# Designing a minibinder for a DUF1918 protein

The target was a DUF1918 domain-containing protein from Saccharomonospora.

Target sequence: MSKSANQIVVGDRITYLAGTPVGMEKLFRNGKVVAFPISDPYTSVLWFPTRPDDADDETEPVWVRHDKVVDVVPAN

Starting binder: MLIVKLGKYIVYIDSFFEKGEFVALLRLQNENGVFVLNGEHDDKLRKPSDDKKTRLAKALVRYYEEEFQ

This is the structural model for those sequences.
């Protein structure tokens, strides 16, 4: 079940379902939303650019689909 | 241990602190009593609430249905 898009803002930490990544990564990941979300014009789905907690500042954000977000910890 | 019944599935959630992290381990049981999928969530900063554990369980069931059914 997707969270409401208006409840996730830049700086929030999220827990998300990462799917089946190569290398048997954990199914659930944590990260911080680092920029405004982008709406896919074809599906109308929101994507959140997220820096995983274990990534450095040079790593490109991963794009997390709104309906893969499990939990939100507000920045404030 | 939290136990969440989600339709025909039951999810068992154990939580503990280990190696500097708060851990939630989830086990998905199907209607025939067979454990068909596990999930894990770790967090260095926050202990997962029961509400969060329930959300993780729902996501695990949804993932299982989308990928294996």
């Amino acid at each position: 079940m997707s969270k409401s898009a208006n409840q996730i803002v830049v700086g929030d930490r999220i827990t998300y379902l990462a799917g089946t990544p190569v290398g048997m990564e954990k199914l659930f990941r944590n990260g911080k939303v680092v920029a405004f979300p982008i709406s896919d014009p074809y599906t109308s789905v929101l994507w959140f650019p997220t820096r995983p907690d274990d990534a450095d500042d040079e790593t490109e954000p991963v794009w997390v689909r709104h309906d893969k977000v499990v939990d939100v910890v507000p920045a404030n | 241990m939290l136990i969440v019944k989600l339709g025909k599935y039951i999810v068992y959630i154990d939580s503990f602190f280990e190696k500097g992290e708060f851990v939630a381990l989830l086990r998905l049981q199907n209607e025939n009593g067979v454990f068909v999928l596990n999930g894990e969530h770790d967090d260095k900063l926050r202990k997962p609430s029961d509400d969060k554990k329930t959300r993780l369980a729902k996501a695990l069931v949804r993932y299982y249905e989308e990928e294996f059914q």

Every structure and every effect on binding described here was computed rather than measured.

## 1. L60S

With L60S, the predicted interface was far worse than that of the reference, the best design so far, which here was the starting binder. Leu60, in the binder's helix, had only grazed target Leu27 and Phe28, yet the serine mutant could not be placed reliably on the target. Such light contacts hardly explained the loss, so the leucine may also have supported the binder's own fold.

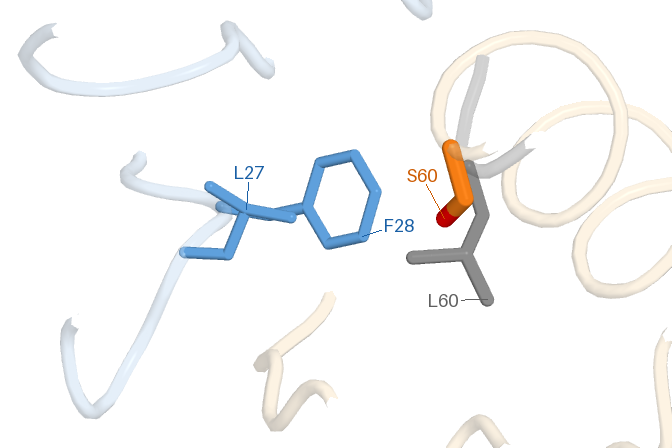
L60S beside target Leu27 and Phe28, with the old side chain in gray, the new one in orange and target residues in blue. The close-ups each come from a single predicted structure, whose polar contacts are dashed; some don't hold up in repeat predictions, and the text doesn't count them.

## 2. D42E and R55M

Predicted binding suffered with D42E and R55M, and the pair was dropped. On the binder's fourth strand, Glu42 kept the aspartate's salt bridge to target Lys26 but no longer packed against it. In the helix, Arg55 had rested on target Val70 and paired with Asp71, whereas methionine merely lay against Asp71. Losing that charge pair was a plausible cost, though the two replacements were not separated.

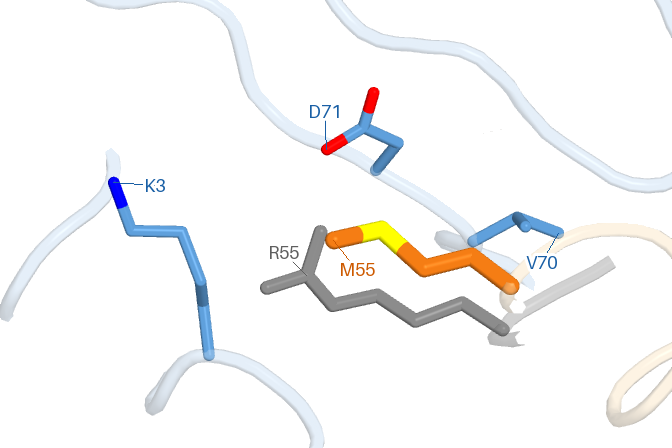
R55M with target Lys3, Val70 and Asp71.

## 3. H41Q and Y63W

The replacements H41Q and Y63W loosened the binder's modelled hold, so the reference stayed. Like the histidine before it, strand residue Gln41 touched target Phe28 and hydrogen-bonded to Asn30, and it also reached Thr15. Helix residue Trp63 kept the tyrosine's contacts with target Leu17, Gly19 and Leu27 while adding Thr20 and Pro21. The mutant touched more of the target, leaving the decline unexplained.

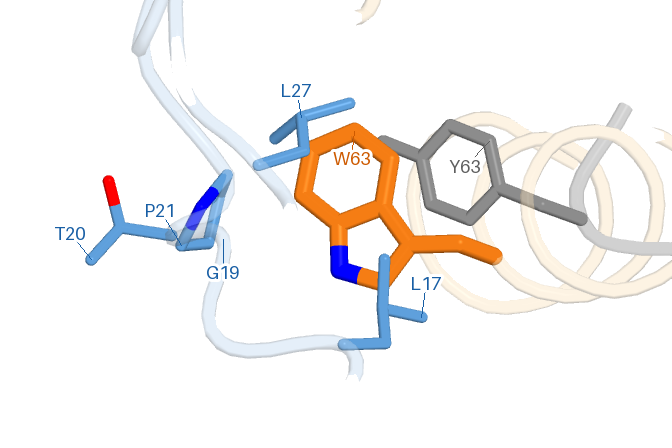
Y63W with target Leu17, Gly19, Thr20, Pro21 and Leu27.

## 4. D42S and L45E

The computed verdict on D42S and L45E was improved binding, and this mutant became the reference. Ser42 gave up the aspartate's packing and salt bridge with target Lys26, keeping the backbone hydrogen bond to Asn30. In a binder loop, Leu45 had brushed target Arg13, while Glu45 found no lasting partner. No new contact accounted for the gain, but the salt bridge from position 42 appeared dispensable.

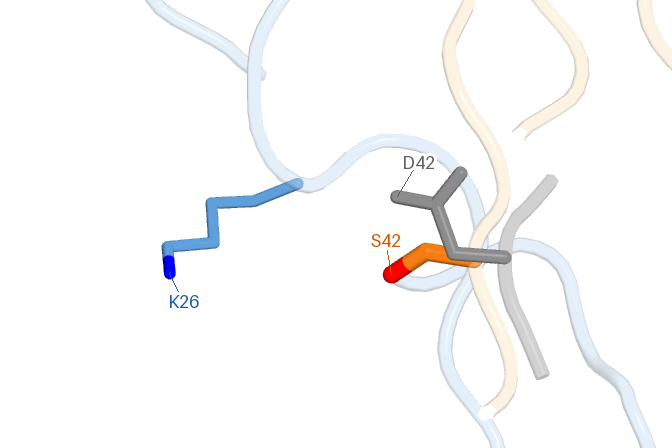
D42S with target Lys26.

## 5. L56M

L56M gave a better predicted interface than the reference and was carried forward. Both leucine and methionine at this helix position sat against target Phe28 and Val70. Since the partners were unchanged, the benefit probably came from fit: methionine is unbranched and flexible, and may have settled more comfortably between those two hydrophobic side chains.

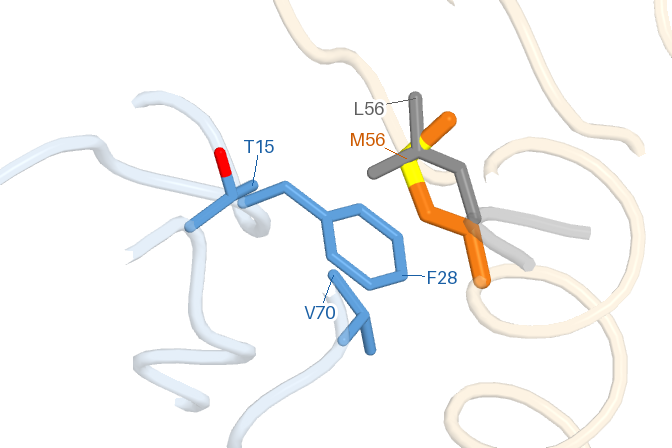
L56M with target Thr15, Phe28 and Val70.

## 6. G39D, H41M and M56Q

With G39D, H41M and M56Q, predicted binding suffered badly, and none was kept. No dependable bound arrangement emerged. In the reference, strand residue Gly39 had skimmed target Leu27, His41 had met Thr15, Phe28 and Asn30, and Met56 had covered Phe28 and Val70. The mutant put a charge and a polar amide beside hydrophobic target residues and removed the histidine's hydrogen-bonding ring, any of which could have contributed.

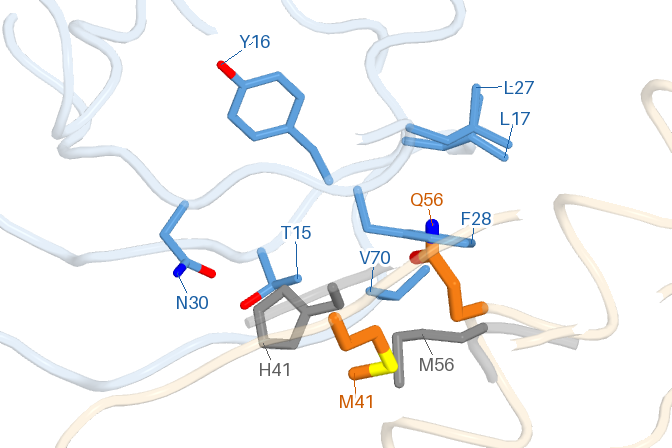
H41M and M56Q laid onto the earlier design's pose, with target residues including Thr15, Phe28, Asn30 and Val70.

## 7. K5E, R27E and K53L

Together, K5E, R27E and K53L tightened the modelled hold, making this mutant the reference. These positions, in the binder's first strand, third strand and helix, had no stable target contact before or after, and binder Ser42 lost its backbone hydrogen bond to target Asn30. The contacts offered no explanation. Removing three positive charges and adding two negative ones might have acted through overall charge or through the binder's fold.

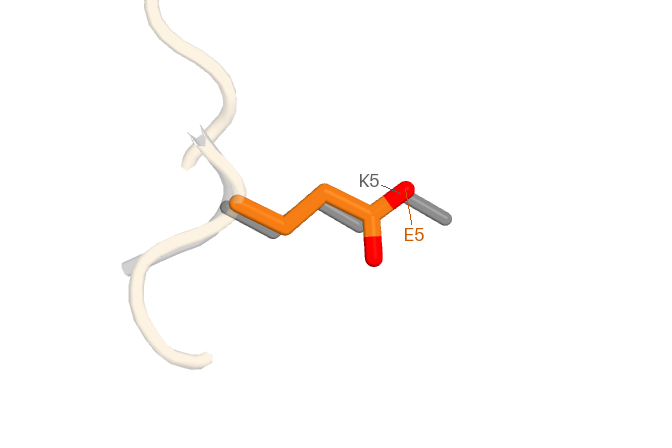
K5E, with no target residue near enough to be drawn.

## 8. E5K and Q29E

For E5K and Q29E, the predicted verdict was roughly steady binding, and the reference was retained. Neither strand position engaged the target in either form. Restoring Lys5 at no clear cost suggested that glutamate there was not essential, although the new Glu29 could have compensated for it.

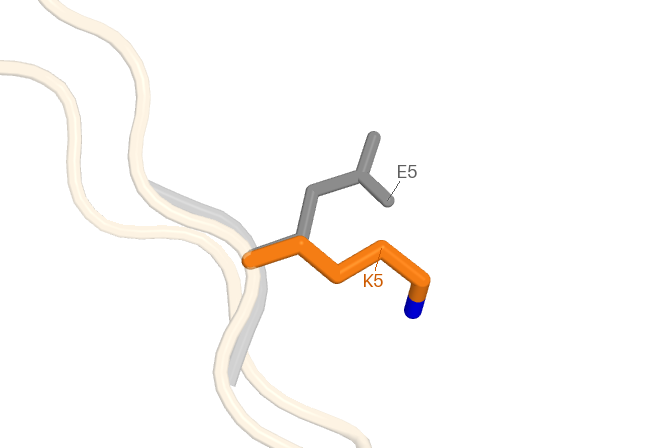
E5K, with no target residue within drawing range.

## 9. M56L

Reverting position 56 with M56L left the predicted interface far worse than the reference, so methionine stayed. Leucine still touched target Phe28 and Val70, but contacts changed around it. Binder His41 lost its packing against target Thr15 and Asn30, and binder Asp43 lost its hydrogen bond to Asn30. Gains elsewhere, including a salt bridge from binder Glu40 to target Lys26, did not make up the difference. Methionine may therefore have helped seat the fourth strand as well as the helix.

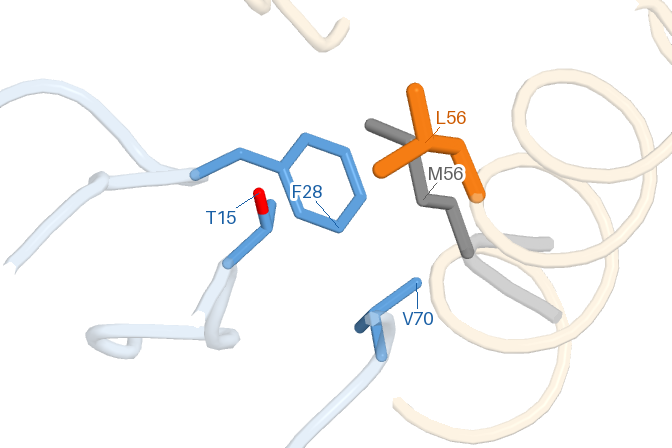
M56L with target Thr15, Phe28 and Val70.

## 10. D43E, R55K and L60N

Computed binding fell sharply with D43E, R55K and L60N, and the mutant, which had no trustworthy placement on the target, was discarded. Binder Asp43 had hydrogen-bonded to target Asn30, Arg55 had held Val70 and Asp71, and Leu60 had leaned on Phe28. The first two replacements preserved charge. Asparagine at 60 was the likeliest culprit, given the similar result with serine, but it was not tested alone.

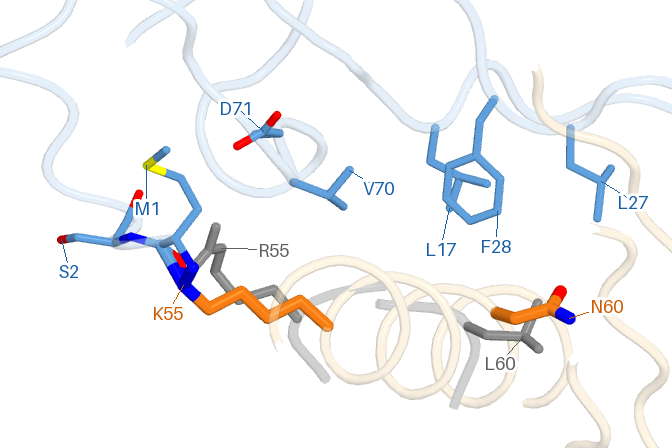
R55K and L60N with target residues including Leu27, Phe28, Val70 and Asp71.

## 11. H41Y, L60I and E66K

The combination of H41Y, L60I and E66K made the predicted hold much looser and was set aside. Tyr41 reproduced the histidine's contacts, and Ile60 touched target Leu27 as well as Phe28. The clearest change was in the helix, where Glu66 had formed salt bridges with target Arg65 and Lys68, and lysine instead put a positive charge near Arg65. Binder Glu40 also stopped packing against target Lys26. Repulsion probably contributed to the loss.

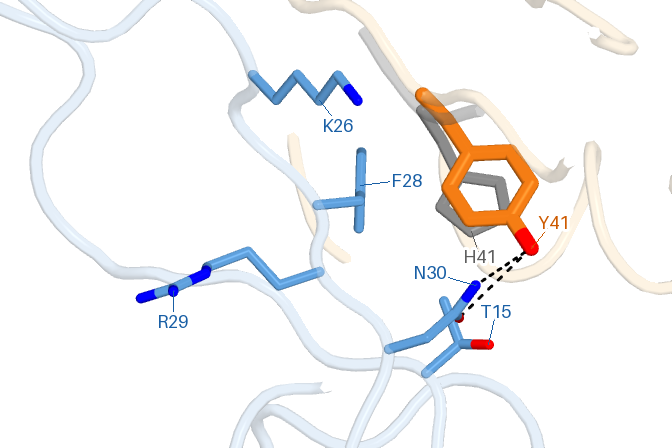
H41Y with target Thr15, Lys26, Phe28, Arg29 and Asn30.

## 12. L26M, E40L and Y63F

The modelled verdict on L26M, E40L and Y63F was worsened binding, leaving the reference in place. Binder Met26, on the third strand, made fuller contact with target Phe28 than leucine had. Leu40 kept the glutamate's contacts, adding packing against target Glu25 and a backbone hydrogen bond with Leu27. Phe63 still lay on target Leu17 and Gly19 but, lacking a hydroxyl, lost the hydrogen bonds to Thr20. That loss may have outweighed the additions.

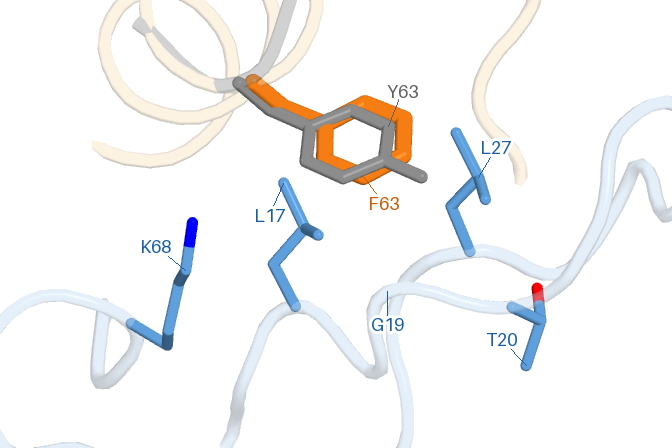
Y63F with target Leu17, Gly19, Thr20, Leu27 and Lys68.

## 13. A59D

A59D produced a far worse predicted interface than the reference and was rejected. The small helix alanine had sat just within reach of target Leu17, Phe28 and Val70. Aspartate pressed against Val70, while binder Arg55 lost its packing there, His41 lost target Thr15, and Glu66 lost its salt bridge to target Arg65. A carboxylate is costly to strip of water, and this hydrophobic spot probably suited neither its charge nor its extra bulk.

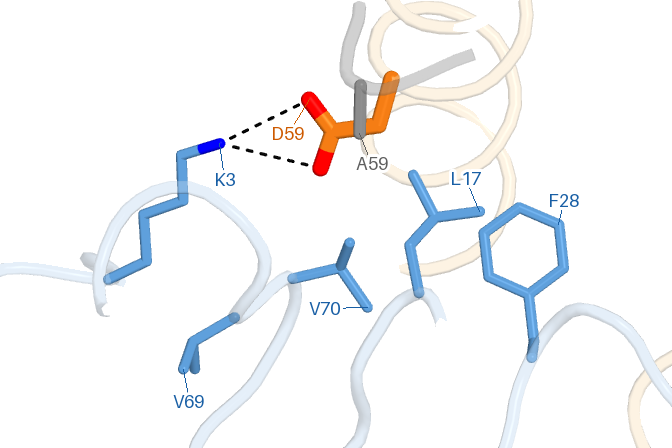
A59D with target Lys3, Leu17, Phe28, Val69 and Val70.

## 14. S42Q, R46Q and D51H

Expected binding suffered with S42Q, R46Q and D51H, so the reference stood. Ser42 had packed against and hydrogen-bonded to target Lys26, which glutamine only brushed. Loop residue Arg46 had rested on target Val73, a contact Gln46 did not maintain. Helix position 51 had no steady partner either way, but binder Arg55 lost its salt bridge to target Asp71. Several small losses may have added up.

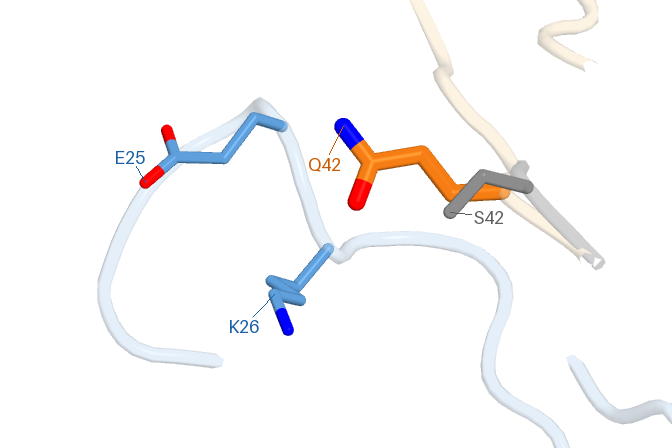
S42Q with target Glu25 and Lys26.

## 15. N38I, D43L and Y63S

N38I, D43L and Y63S greatly loosened the computed hold and were not adopted. On the fourth strand, Ile38 lost a faint contact with target Leu27, and Leu43 could not replace the aspartate's hydrogen bond to Asn30. Ser63 scarcely reached the target surface around Leu17 and Gly19 and made no bonds to Thr20. The binder shifted, breaking the backbone hydrogen bond between its Glu40 and target Phe28, perhaps because strand and helix had lost anchors together.

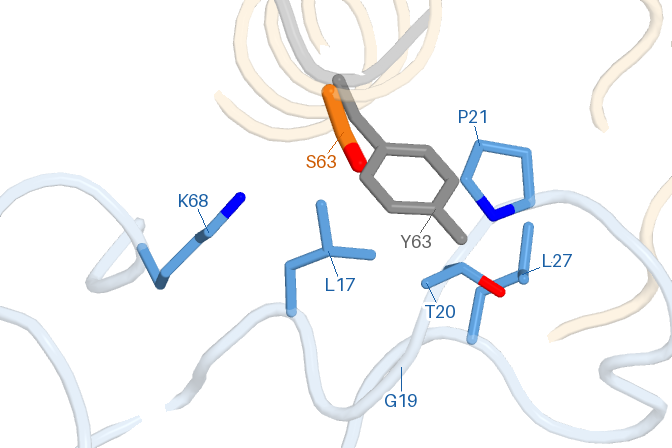
Y63S with target Leu17, Gly19, Thr20, Pro21, Leu27 and Lys68.

## 16. R62M

The verdict on R62M was essentially unchanged predicted binding, and the reference kept its arginine. That helix residue had hydrogen-bonded to the backbone of target Asp67. Methionine instead packed against Asp67 and Lys68, while binder Glu66 lost its salt bridge to Lys68. The new packing may have roughly offset the lost polar contacts.

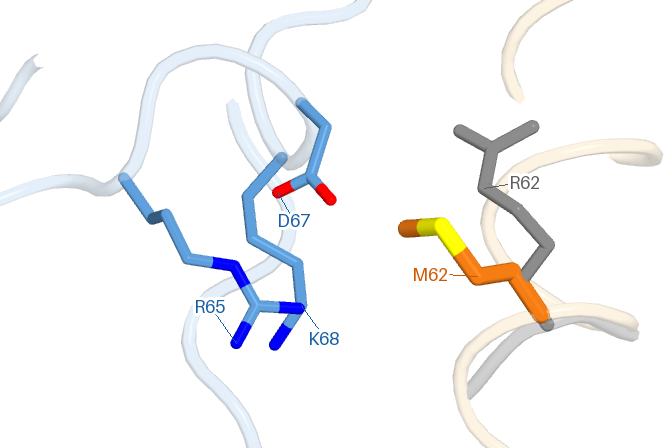
R62M with target Arg65, Asp67 and Lys68.

## 17. K52N, L60E and E66D

With K52N, L60E and E66D, the predicted interface was far worse than the reference, and the mutant was dropped. It could not be positioned with confidence. Helix residue Lys52 had hydrogen-bonded to target Thr15 and formed a salt bridge with Asp71, a pairing unavailable to asparagine. Asp66 offered less reach toward target Arg65 and Lys68, and Glu60 put a charge where leucine had met Phe28. The result echoed the other polar replacements at 60 without isolating this one.

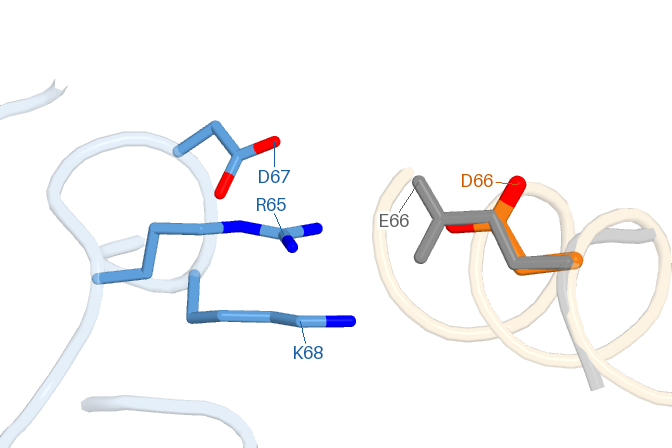
E66D laid onto the earlier design's pose, with target Arg65, Asp67 and Lys68.

## 18. E66K

Modelled binding suffered with E66K alone, so glutamate remained. The salt bridges to target Arg65 and Lys68 gave way to a like-charge encounter with Arg65, suggesting that this patch preferred an acidic partner. The decline was smaller than in mutant 11, implying that H41Y, L60I or both had added to the damage there.

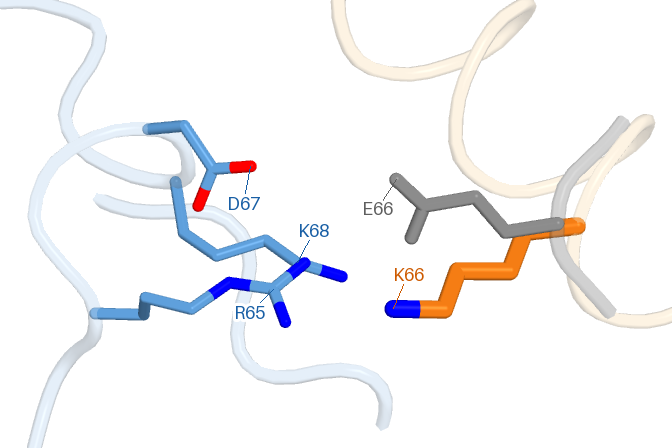
E66K with target Arg65, Asp67 and Lys68.

## 19. D43Q

D43Q loosened the predicted hold and was not kept. Asp43 had hydrogen-bonded to target Asn30, whereas glutamine made no persistent contact. Binder His41 also lost its hydrogen bond and packing with Asn30, and binder Arg46 came away from target Val73. The short, charged aspartate seemed to help organize this stretch of the interface.

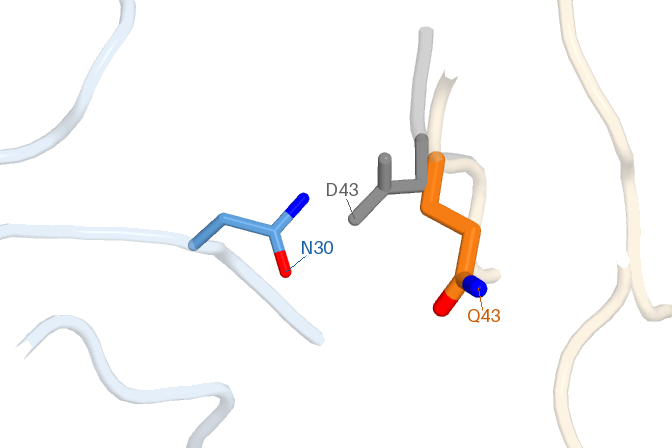
D43Q with target Asn30.

## The resulting design

The best design was mutant 7, which carried K5E, R27E, D42S, L45E, K53L and L56M. Its interface was modelled with confidence, and its predicted binding was far better than that of the starting binder.

Final sequence: MLIVELGKYIVYIDSFFEKGEFVALLELQNENGVFVLNGEHSDKERKPSDDKLTRMAKALVRYYEEEFQ

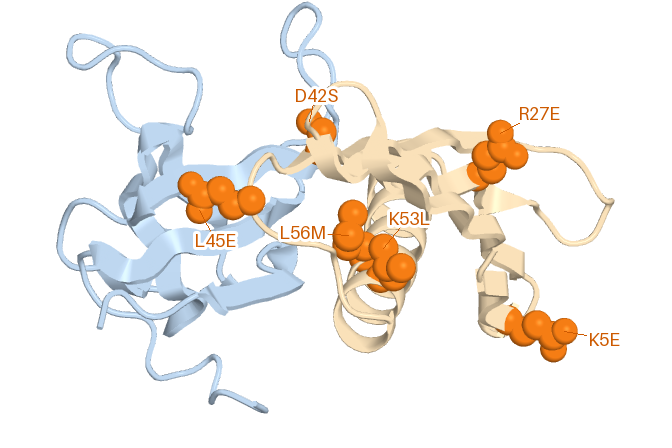
The final complex, with the target in pale blue, the binder in pale orange and side chains that differ from the start as orange spheres.

## What this target wants from a binder

The predictions favored a hydrophobic helix face against target Phe28 and Val70, with methionine rather than leucine at binder position 56, a small alanine at 59 and leucine at 60. Every mutant that put a polar or charged residue at one of these positions fared far worse.

Around that center, they favored well-matched polar partners. On the binder's helix, Tyr63 supplied a ring for target Leu17 and Gly19 and a hydroxyl for Thr20. Positive Lys52 and Arg55 faced target Asp71, and negative Glu66 faced target Arg65 and Lys68. On the binder's fourth strand, His41 and Asp43 held target Asn30, the backbone of Glu40 paired with Phe28, and a small Ser42 met Lys26. Several of these preferences rested on combined replacements and were less certain than those at 43, 56, 59, 60 and 66. Position 62 accepted either arginine or methionine.

The predictions argued against making the hydrophobic center polar, reversing the charge at 66 or trading Asp43 for glutamine. They also argued against choosing a side chain simply because it touches more of the target, since mutants that gained contacts could still lose predicted binding.